# Mutational analysis of a minibinder against papillomavirus protein E6

The target was protein E6 from Dyoxipapillomavirus 2.

Target sequence: MAGFKTLTELLRNTPYTRDTLRLPCIFCQTILEKKDLTSFSYKRLRLINLDDRYYAACISCTLRAAELDRIEHTQCTIEGDGVILFTNKRLEDICMRCYMCAKLLRETEKLECMWLKKPFKLISDTWRGLCRHCLIDDDRGDSHYSRY

Starting binder sequence: MKEDKEAKKFEHKITKALFEIIRVILEIDEEGNEEKDEKFDKKIKEAFKMLKELKKYLKKLEKKEK

Co-folded model of the target and the binder:
Amino acid sequence: MAGFKTLTELLRNTPYTRDTLRLPCIFCQTILEKKDLTSFSYKRLRLINLDDRYYAACISCTLRAAELDRIEHTQCTIEGDGVILFTNKRLEDICMRCYMCAKLLRETEKLECMWLKKPFKLISDTWRGLCRHCLIDDDRGDSHYSRY
Amino acid sequence: MKEDKEAKKFEHKITKALFEIIRVILEIDEEGNEEKDEKFDKKIKEAFKMLKELKKYLKKLEKKEK
Repeated sequence: MAGFKTLTELLRNTPYTRDTLRLPCIFCQTILEKKDLTSFSYKRLRLINLDDRYYAACISCTLRAAELDRIEHTQCTIEGDGVILFTNKRLEDICMRCYMCAKLLRETEKLECMWLKKPFKLISDTWRGLCRHCLIDDDRGDSHYSRY
Repeated sequence: MKEDKEAKKFEHKITKALFEIIRVILEIDEEGNEEKDEKFDKKIKEAFKMLKELKKYLKKLEKKEK
């Protein structure tokens, strides 16, 4: 599986462009649309290379994958202070994804969750929190959080 | 009873393969970790072998329904 791990690496090192690249979703096999490519890159998801064929994940399958992982593999739910005590690390030193939409969290997003006492989750041996978008949806009580 | 056990074994294999792929896609790609990359490559290949078995199994089921 020697190959590119991100969409950015693939585009930099091949003649493909966003307009010519046809990436199937590993889950549903639908070819990713422009919005799916943007979302996949924005979330910094890992590209899959199998026998020189590349796969990504569309928005819908990414949200379902995050949901399934959360439902089936949540090991505990605690506040940010607890994460710091358990890991003996600062939040800025822990790379995390959003447990709702899989987005890779910025340092400020992790700190906002801790400040607002929003939960962090240990899922599949990795710590997760809420990104700013999903945090806003949660604060408003919206039921749309699984759409991103 | 045997048929139930076979179906549950197959369902378990599919579920396991699905979650292996999910773990790889959601993995945080840290800079320059070659050992981690090799580990992911092995996991992806194993998961895809299981998914290929699933595809063969589903094609067998489609033929039986004819």

All structures and binding effects described here were computed, and none was measured.

## Round 1

The starting design received I22L, D29L, E30I and F48M. Binder Ile22 had rested on target Phe27, Ala65 and Asp69, and Phe48 on target Ile26, Leu50 and Tyr55. In the binder's loop, Asp29 had touched target Lys5, while Glu30 had no steady partner.

By the model's reckoning, the variant was a weaker binder than its parent, and it was dropped. It could not be placed reliably on the target, so the cause remained unclear.

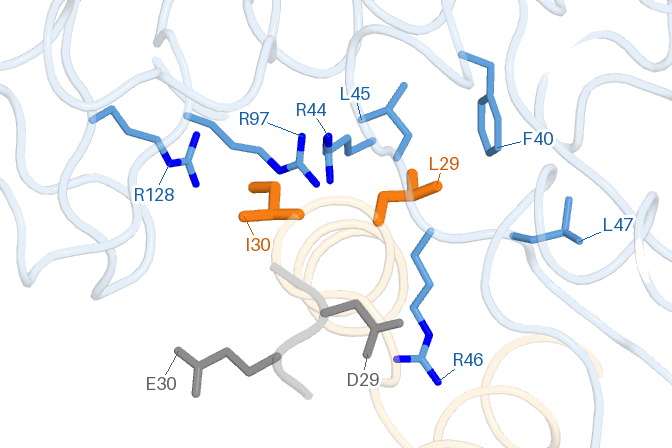
D29L and E30I overlaid on the parent's pose near target Arg44, Arg46 and Arg97, with old side chains gray, new ones orange and target residues blue. Throughout, dashed lines are the polar contacts of just the one model drawn; only those that persist from model to model count as bonds in the text.

## Round 2

I22L was paired with L26M, both in the binder's first helix. Ile22 had contacted target Phe27, Ala65 and Asp69, and Leu26 had lain against target Arg97, hydrogen-bonding to it through the backbone.

The pair was predicted to benefit binding, and the variant became the parent. Met26 kept the Arg97 interactions and also reached target Ala102 and Arg128, while Leu22 gave up Phe27. Binder Arg23 gained a hydrogen bond to target Ser124. The longer, flexible methionine may have filled its site better, although neither mutation was tested alone.

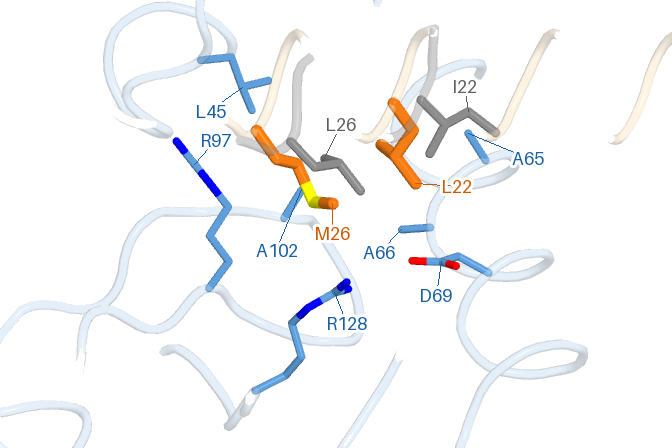
L26M and I22L beside target Ala65, Asp69, Arg97, Ala102 and Arg128.

## Round 3

This round combined I25R, M26K and I44A. Binder Ile25 had sat against target Phe27, Leu45 and Ile48, with a main-chain hydrogen bond to Arg46. Met26 had touched target Arg97, Ala102 and Arg128, and Ile44, in the second helix, had covered target Ile48 and Leu50.

Binding was expected to be far weaker than the parent's, and the variant was discarded. No dependable pose emerged. Plausibly, positive charges suited neither the nonpolar patch nor the neighboring arginines, and alanine removed useful packing.

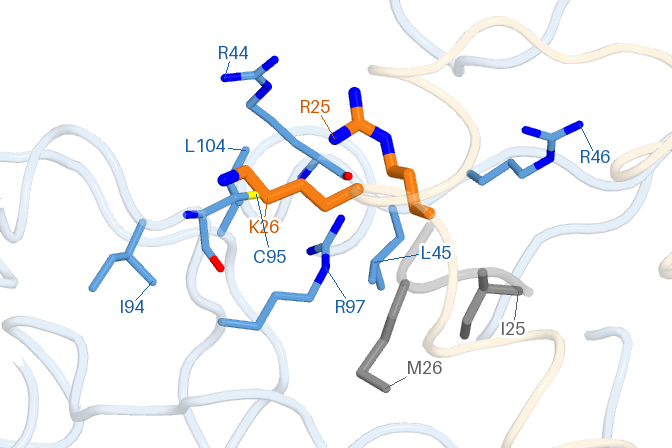
I25R and M26K overlaid on the parent's pose near target Leu45, Arg46 and Arg97.

## Round 4

The mutations were L22V and F48Y. Binder Leu22 had touched target Ala65 and Asp69, and Phe48, in the second helix, had met target Ile26, Leu50 and Tyr55.

The model rated the variant a weaker binder, so the parent stayed. Tyr48 added a contact with target Gln29 and a hydrogen bond to Tyr55. Val22 exchanged target Asp69 for Phe27, and binder Met26 traded target Ala102 and Arg128 for Ala66. The shorter valine may have disturbed nearby packing, or the tyrosine hydroxyl may have been costly to bury.

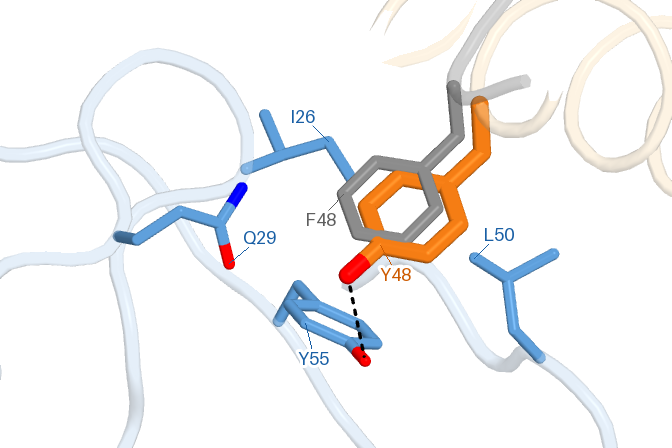
F48Y among target Ile26, Gln29, Leu50 and Tyr55.

## Round 5

M26W, D37E and F48L were introduced together. Binder Met26 had lain against target Arg97, Ala102 and Arg128. In the second helix, Asp37 had formed salt bridges with target Lys5 and Arg46, and Phe48 had covered target Ile26, Leu50 and Tyr55.

The set was predicted to be highly detrimental to binding and was not kept. The binder's position was uncertain. Tryptophan may have been too bulky, and glutamate, despite keeping the charge, may have misaligned the salt bridges.

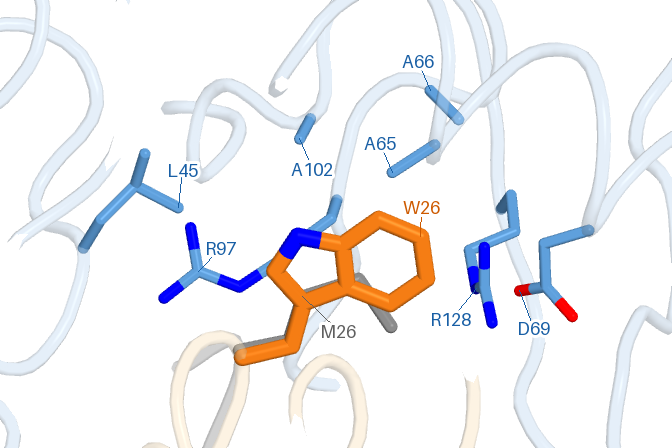
M26W near target Arg97, Ala102 and Arg128.

## Round 6

R23Q, V24E and M26A altered the binder's first helix. Arg23 had hydrogen-bonded to target Ser124, Val24 had grazed target Arg46, and Met26 had spanned target Arg97, Ala102 and Arg128.

Expected binding fell far below that of the parent, which was retained. With no reliable pose, the cause could only be inferred, but alanine could hardly have filled the space that methionine occupied.

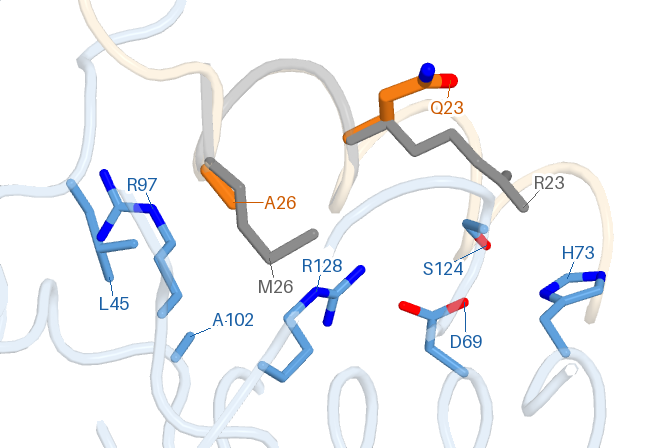
M26A and R23Q near target Asp69, Arg97, Ala102 and Ser124.

## Round 7

The binder's second helix received I44V and K55N. Ile44 had rested on target Ile48 and Leu50, while Lys55 had only brushed target Phe27, Cys28 and Gln29.

By the model's estimate, the variant bound about as well as the parent, and it was not adopted. Val44 kept the same partners. Asn55 hydrogen-bonded to target Gln29 and the backbone of Phe27 and Cys28, perhaps merely replacing bonds to water.

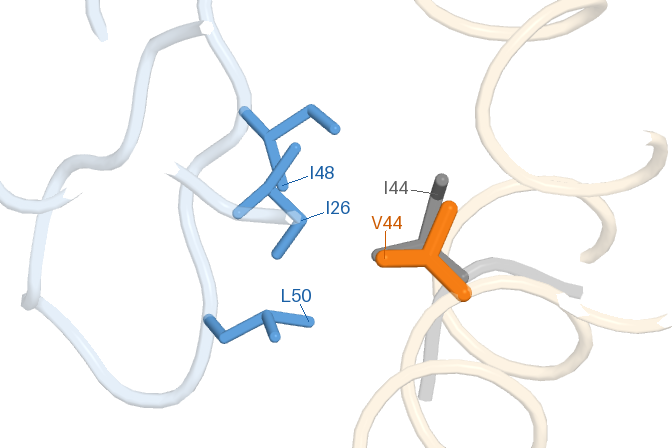
I44V beside target Ile26, Ile48 and Leu50.

## Round 8

F48Y was combined with L51I. Binder Phe48 had contacted target Ile26, Leu50 and Tyr55, and Leu51, a helical turn away, had lightly touched target Ile26 and Phe27.

These mutations were predicted to impair binding and were dropped. Tyr48 again hydrogen-bonded to target Tyr55, Ile51 grazed only target Ile26, and binder Ile25 lost target Leu45. Together with round 4, this suggested that a hydroxyl was unhelpful on this largely nonpolar patch, though tyrosine had a companion mutation both times.

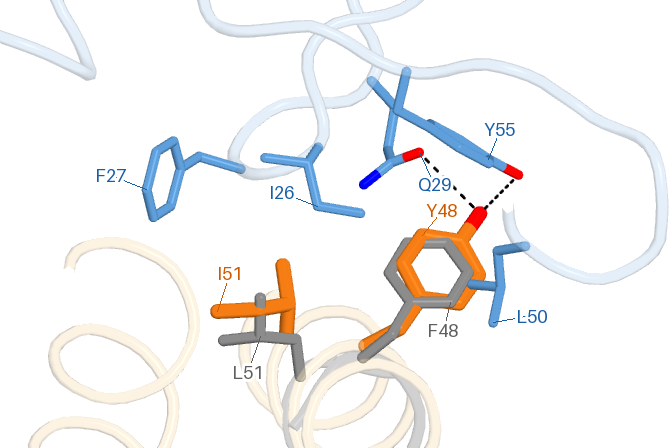
F48Y and L51I with target Ile26, Phe27, Leu50 and Tyr55.

## Round 9

The next pair was F19W and D37H. Binder Phe19 had lain along a target helix at Leu68, Asp69, Glu72 and His73, and Asp37 had paired with target Lys5 and Arg46.

Much weaker binding was expected, and the parent was kept. The model found no convincing placement. Losing the negative charge at position 37 was a plausible cause, although the larger ring at position 19 could also have contributed.

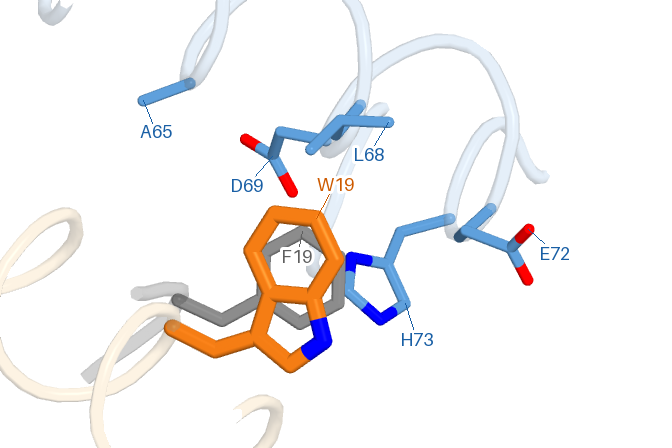
F19W near target Leu68, Asp69, Glu72 and His73.

## Round 10

This variant carried F19R, I25W and K45R. Binder Phe19 had contacted target Leu68, Asp69, Glu72 and His73. Ile25 had met target Phe27, Leu45, Ile48 and the Arg46 backbone, while Lys45 had touched target Leu50 and formed a salt bridge with Asp51.

The model judged it a weaker binder than the parent, and it was set aside. Trp25 reached additional target residues, including Phe40 and Ala57, but the pose shifted and binder Met26 lost its hydrogen bond to target Arg97. Arg19 hydrogen-bonded to target His73 but left Leu68 and Glu72, and Arg45 kept only the salt bridge. The bulky tryptophan may have displaced the binder.

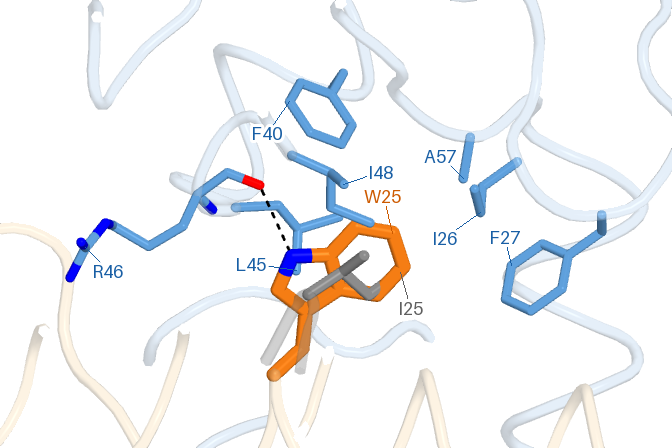
I25W among target Phe27, Phe40, Leu45, Ile48 and Ala57.

## Round 11

L22F, R23K, E34D and F40L were applied together. Binder Leu22 had touched target Ala65 and Asp69, and Arg23 had bonded to target Ser124. Binder Phe40 had leaned on target Arg46, while Glu34 had no lasting contact.

The combination was predicted to be neutral for binding, and the parent remained. Phe22 added target Phe27, Ala66 and Ala102, whereas Lys23 had no stable partner and Leu40 scarcely reached Arg46. Gains and losses may have cancelled.

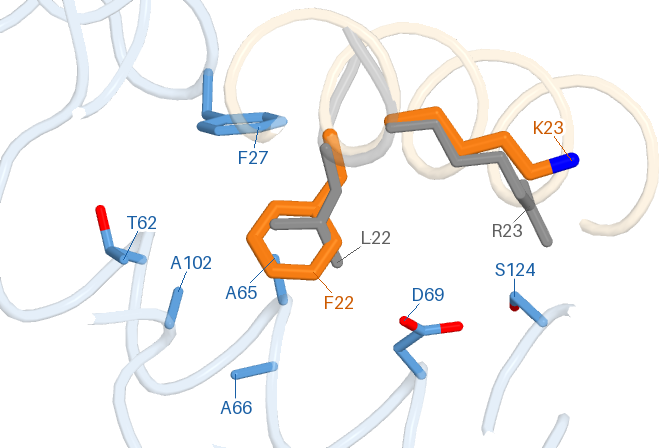
L22F and R23K near target Phe27, Ala65, Ala102 and Ser124.

## Round 12

The mutations were L18F, F19I, L51F and K55Q. Binder Leu18 had touched target Phe27, and Phe19 had covered target Leu68, Asp69, Glu72 and His73. Leu51 and Lys55 had only skimmed the target loop from Ile26 to Gln29.

Binding was expected to be stronger than the parent's, and all four were carried forward. Phe18 bridged target Phe27, Ala65 and Leu68, Phe51 settled on target Ile26 and Phe27, and Ile19 kept its predecessor's partners. Gln55 hydrogen-bonded to the backbone of target Cys28. Fuller nonpolar packing around Phe27 was a likely reason, though no single mutation could be credited.

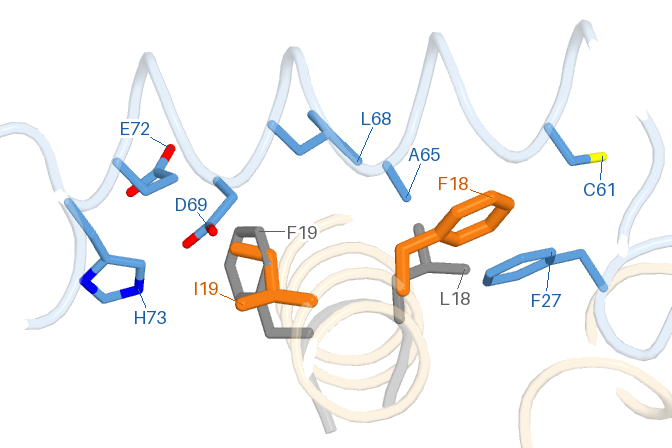
F19I and L18F against target Phe27, Ala65, Leu68 and His73.

## Round 13

I25L and M26L changed adjacent binder residues. Ile25 had contacted target Leu45, Ile48 and the Arg46 backbone, and Met26 had reached target Arg97, Ala102 and Arg128.

By the model's reckoning, the variant bound more weakly, and the parent was kept. Both backbone hydrogen bonds survived, but Leu25 exchanged target Leu45 for Phe27 and Phe40, and Leu26 fell short of Arg128. Binder Arg23 also lost a salt bridge with target Asp69. Side-chain shape appeared to matter here beyond hydrophobicity.

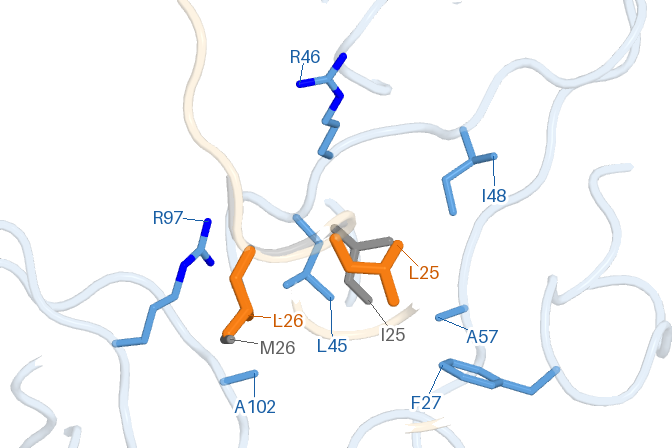
I25L and M26L beside target Phe27, Leu45, Arg97 and Ala102.

## Round 14

This round tested F18I, E31L, F48L and Q55E. Binder Phe18 had touched target Phe27, Ala65 and Leu68, and Phe48 had covered target Ile26, Gln29, Leu50 and Tyr55. Gln55 had engaged target Cys28 and Gln29, while Glu31 in the binder's loop had no steady partner.

The predicted effect on binding was neutral, and the parent stood. Ile18 preserved the contacts of Phe18, Leu48 retained only target Ile26, and neither Leu31 nor Glu55 held the target. Binder Asp41 gained target Leu50. The contacts did not explain why the losses cost so little.

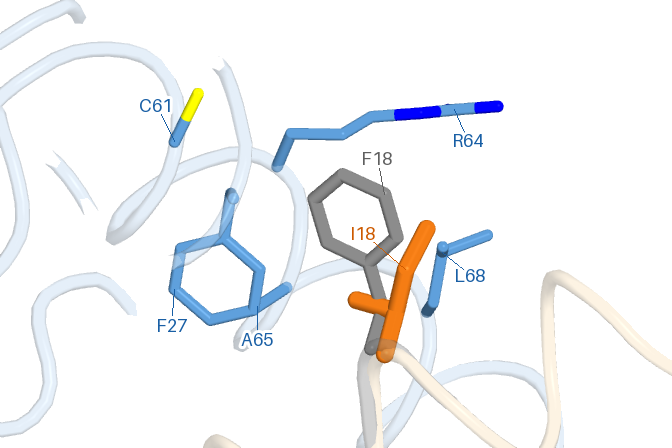
F18I with target Phe27, Ala65 and Leu68.

## Round 15

I21V, E27T and K52I were introduced. Binder Ile21 had rested on target Ile26, Phe27 and Ile48. Glu27, in the binder's loop, had grazed target Arg46, and Lys52, in its second helix, had made no consistent contact.

The variant was expected to bind more strongly than the parent and replaced it. Val21 kept target Ile26 and Phe27, Thr27 remained marginal, and Ile52 lay against target Gln29, while binder Gln55 lost its bond to target Cys28. The added packing at position 52 may have helped, but its effect was not isolated.

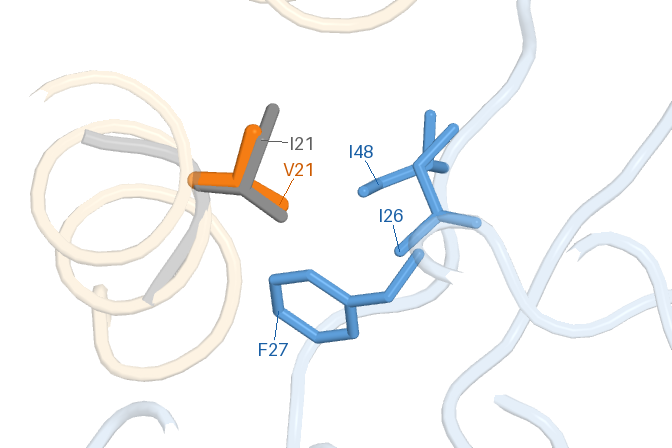
I21V beside target Ile26, Phe27 and Ile48.

## Round 16

V24T was paired with I25L. Binder Val24 had brushed target Arg46, and Ile25 had contacted target Leu45, Ile48 and the Arg46 backbone.

The model rated the variant a weaker binder than the parent, and it was dropped. Thr24 gained target Ile48, while Leu25 again traded target Leu45 for Phe27 and Phe40. This echo of round 13 suggested that the β-branched isoleucine fitted the site better than leucine.

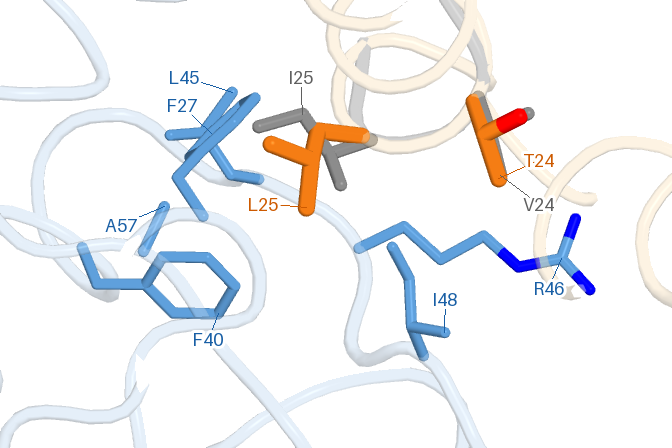
I25L and V24T near target Phe27, Phe40, Leu45 and Ile48.

## Final design and target preferences

The best design came from round 15 and carried L18F, F19I, I21V, I22L, L26M, E27T, L51F, K52I and K55Q. It was predicted to bind far better than the starting design, with a confidently modelled interface.

Final sequence: MKEDKEAKKFEHKITKAFIEVLRVIMTIDEEGNEEKDEKFDKKIKEAFKMFIELQKYLKKLEKKEK

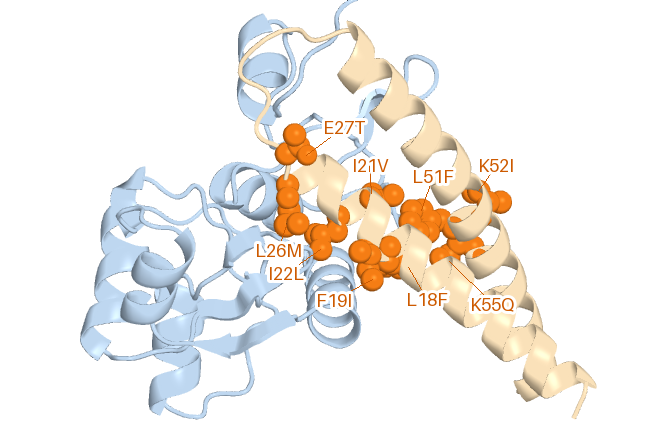
The final complex, with the target pale blue, the binder pale orange and side chains that differ from the start as orange spheres.

The predictions favored a nonpolar face spread across both binder helices. Phe18, Ile19, Val21, Leu22 and Phe51 covered target Ile26, Phe27 and the helix from Ala65 to His73. Binder Ile44, Phe48 and Ile52 extended this face over target Ile48, Leu50, Tyr55 and Gln29. Other hydrophobic residues appeared at positions 18, 22, 44 and 48 in variants with no net predicted loss.

Preferences looked narrower at the end of the first helix. There the predictions favored isoleucine at 25 against target Leu45 and Ile48, and methionine at 26 reaching target Ala102 and Arg128, with their backbones bonded to target Arg46 and Arg97, respectively. Around this core, the favored design kept complementary charges: binder Asp29 and Asp37 by target Arg46, Asp37 also by target Lys5, Arg23 by target Asp69, and Lys45 by target Asp51.

The predictions disfavored variants with charged or very bulky residues at 25 or 26, leucine at 25, alanine at 26, tyrosine at 48, tryptophan or arginine at 19, or a replacement for Asp37. Extra hydrogen bonds did not reliably improve predicted binding. Because every round combined mutations, these preferences for individual positions remained inferences.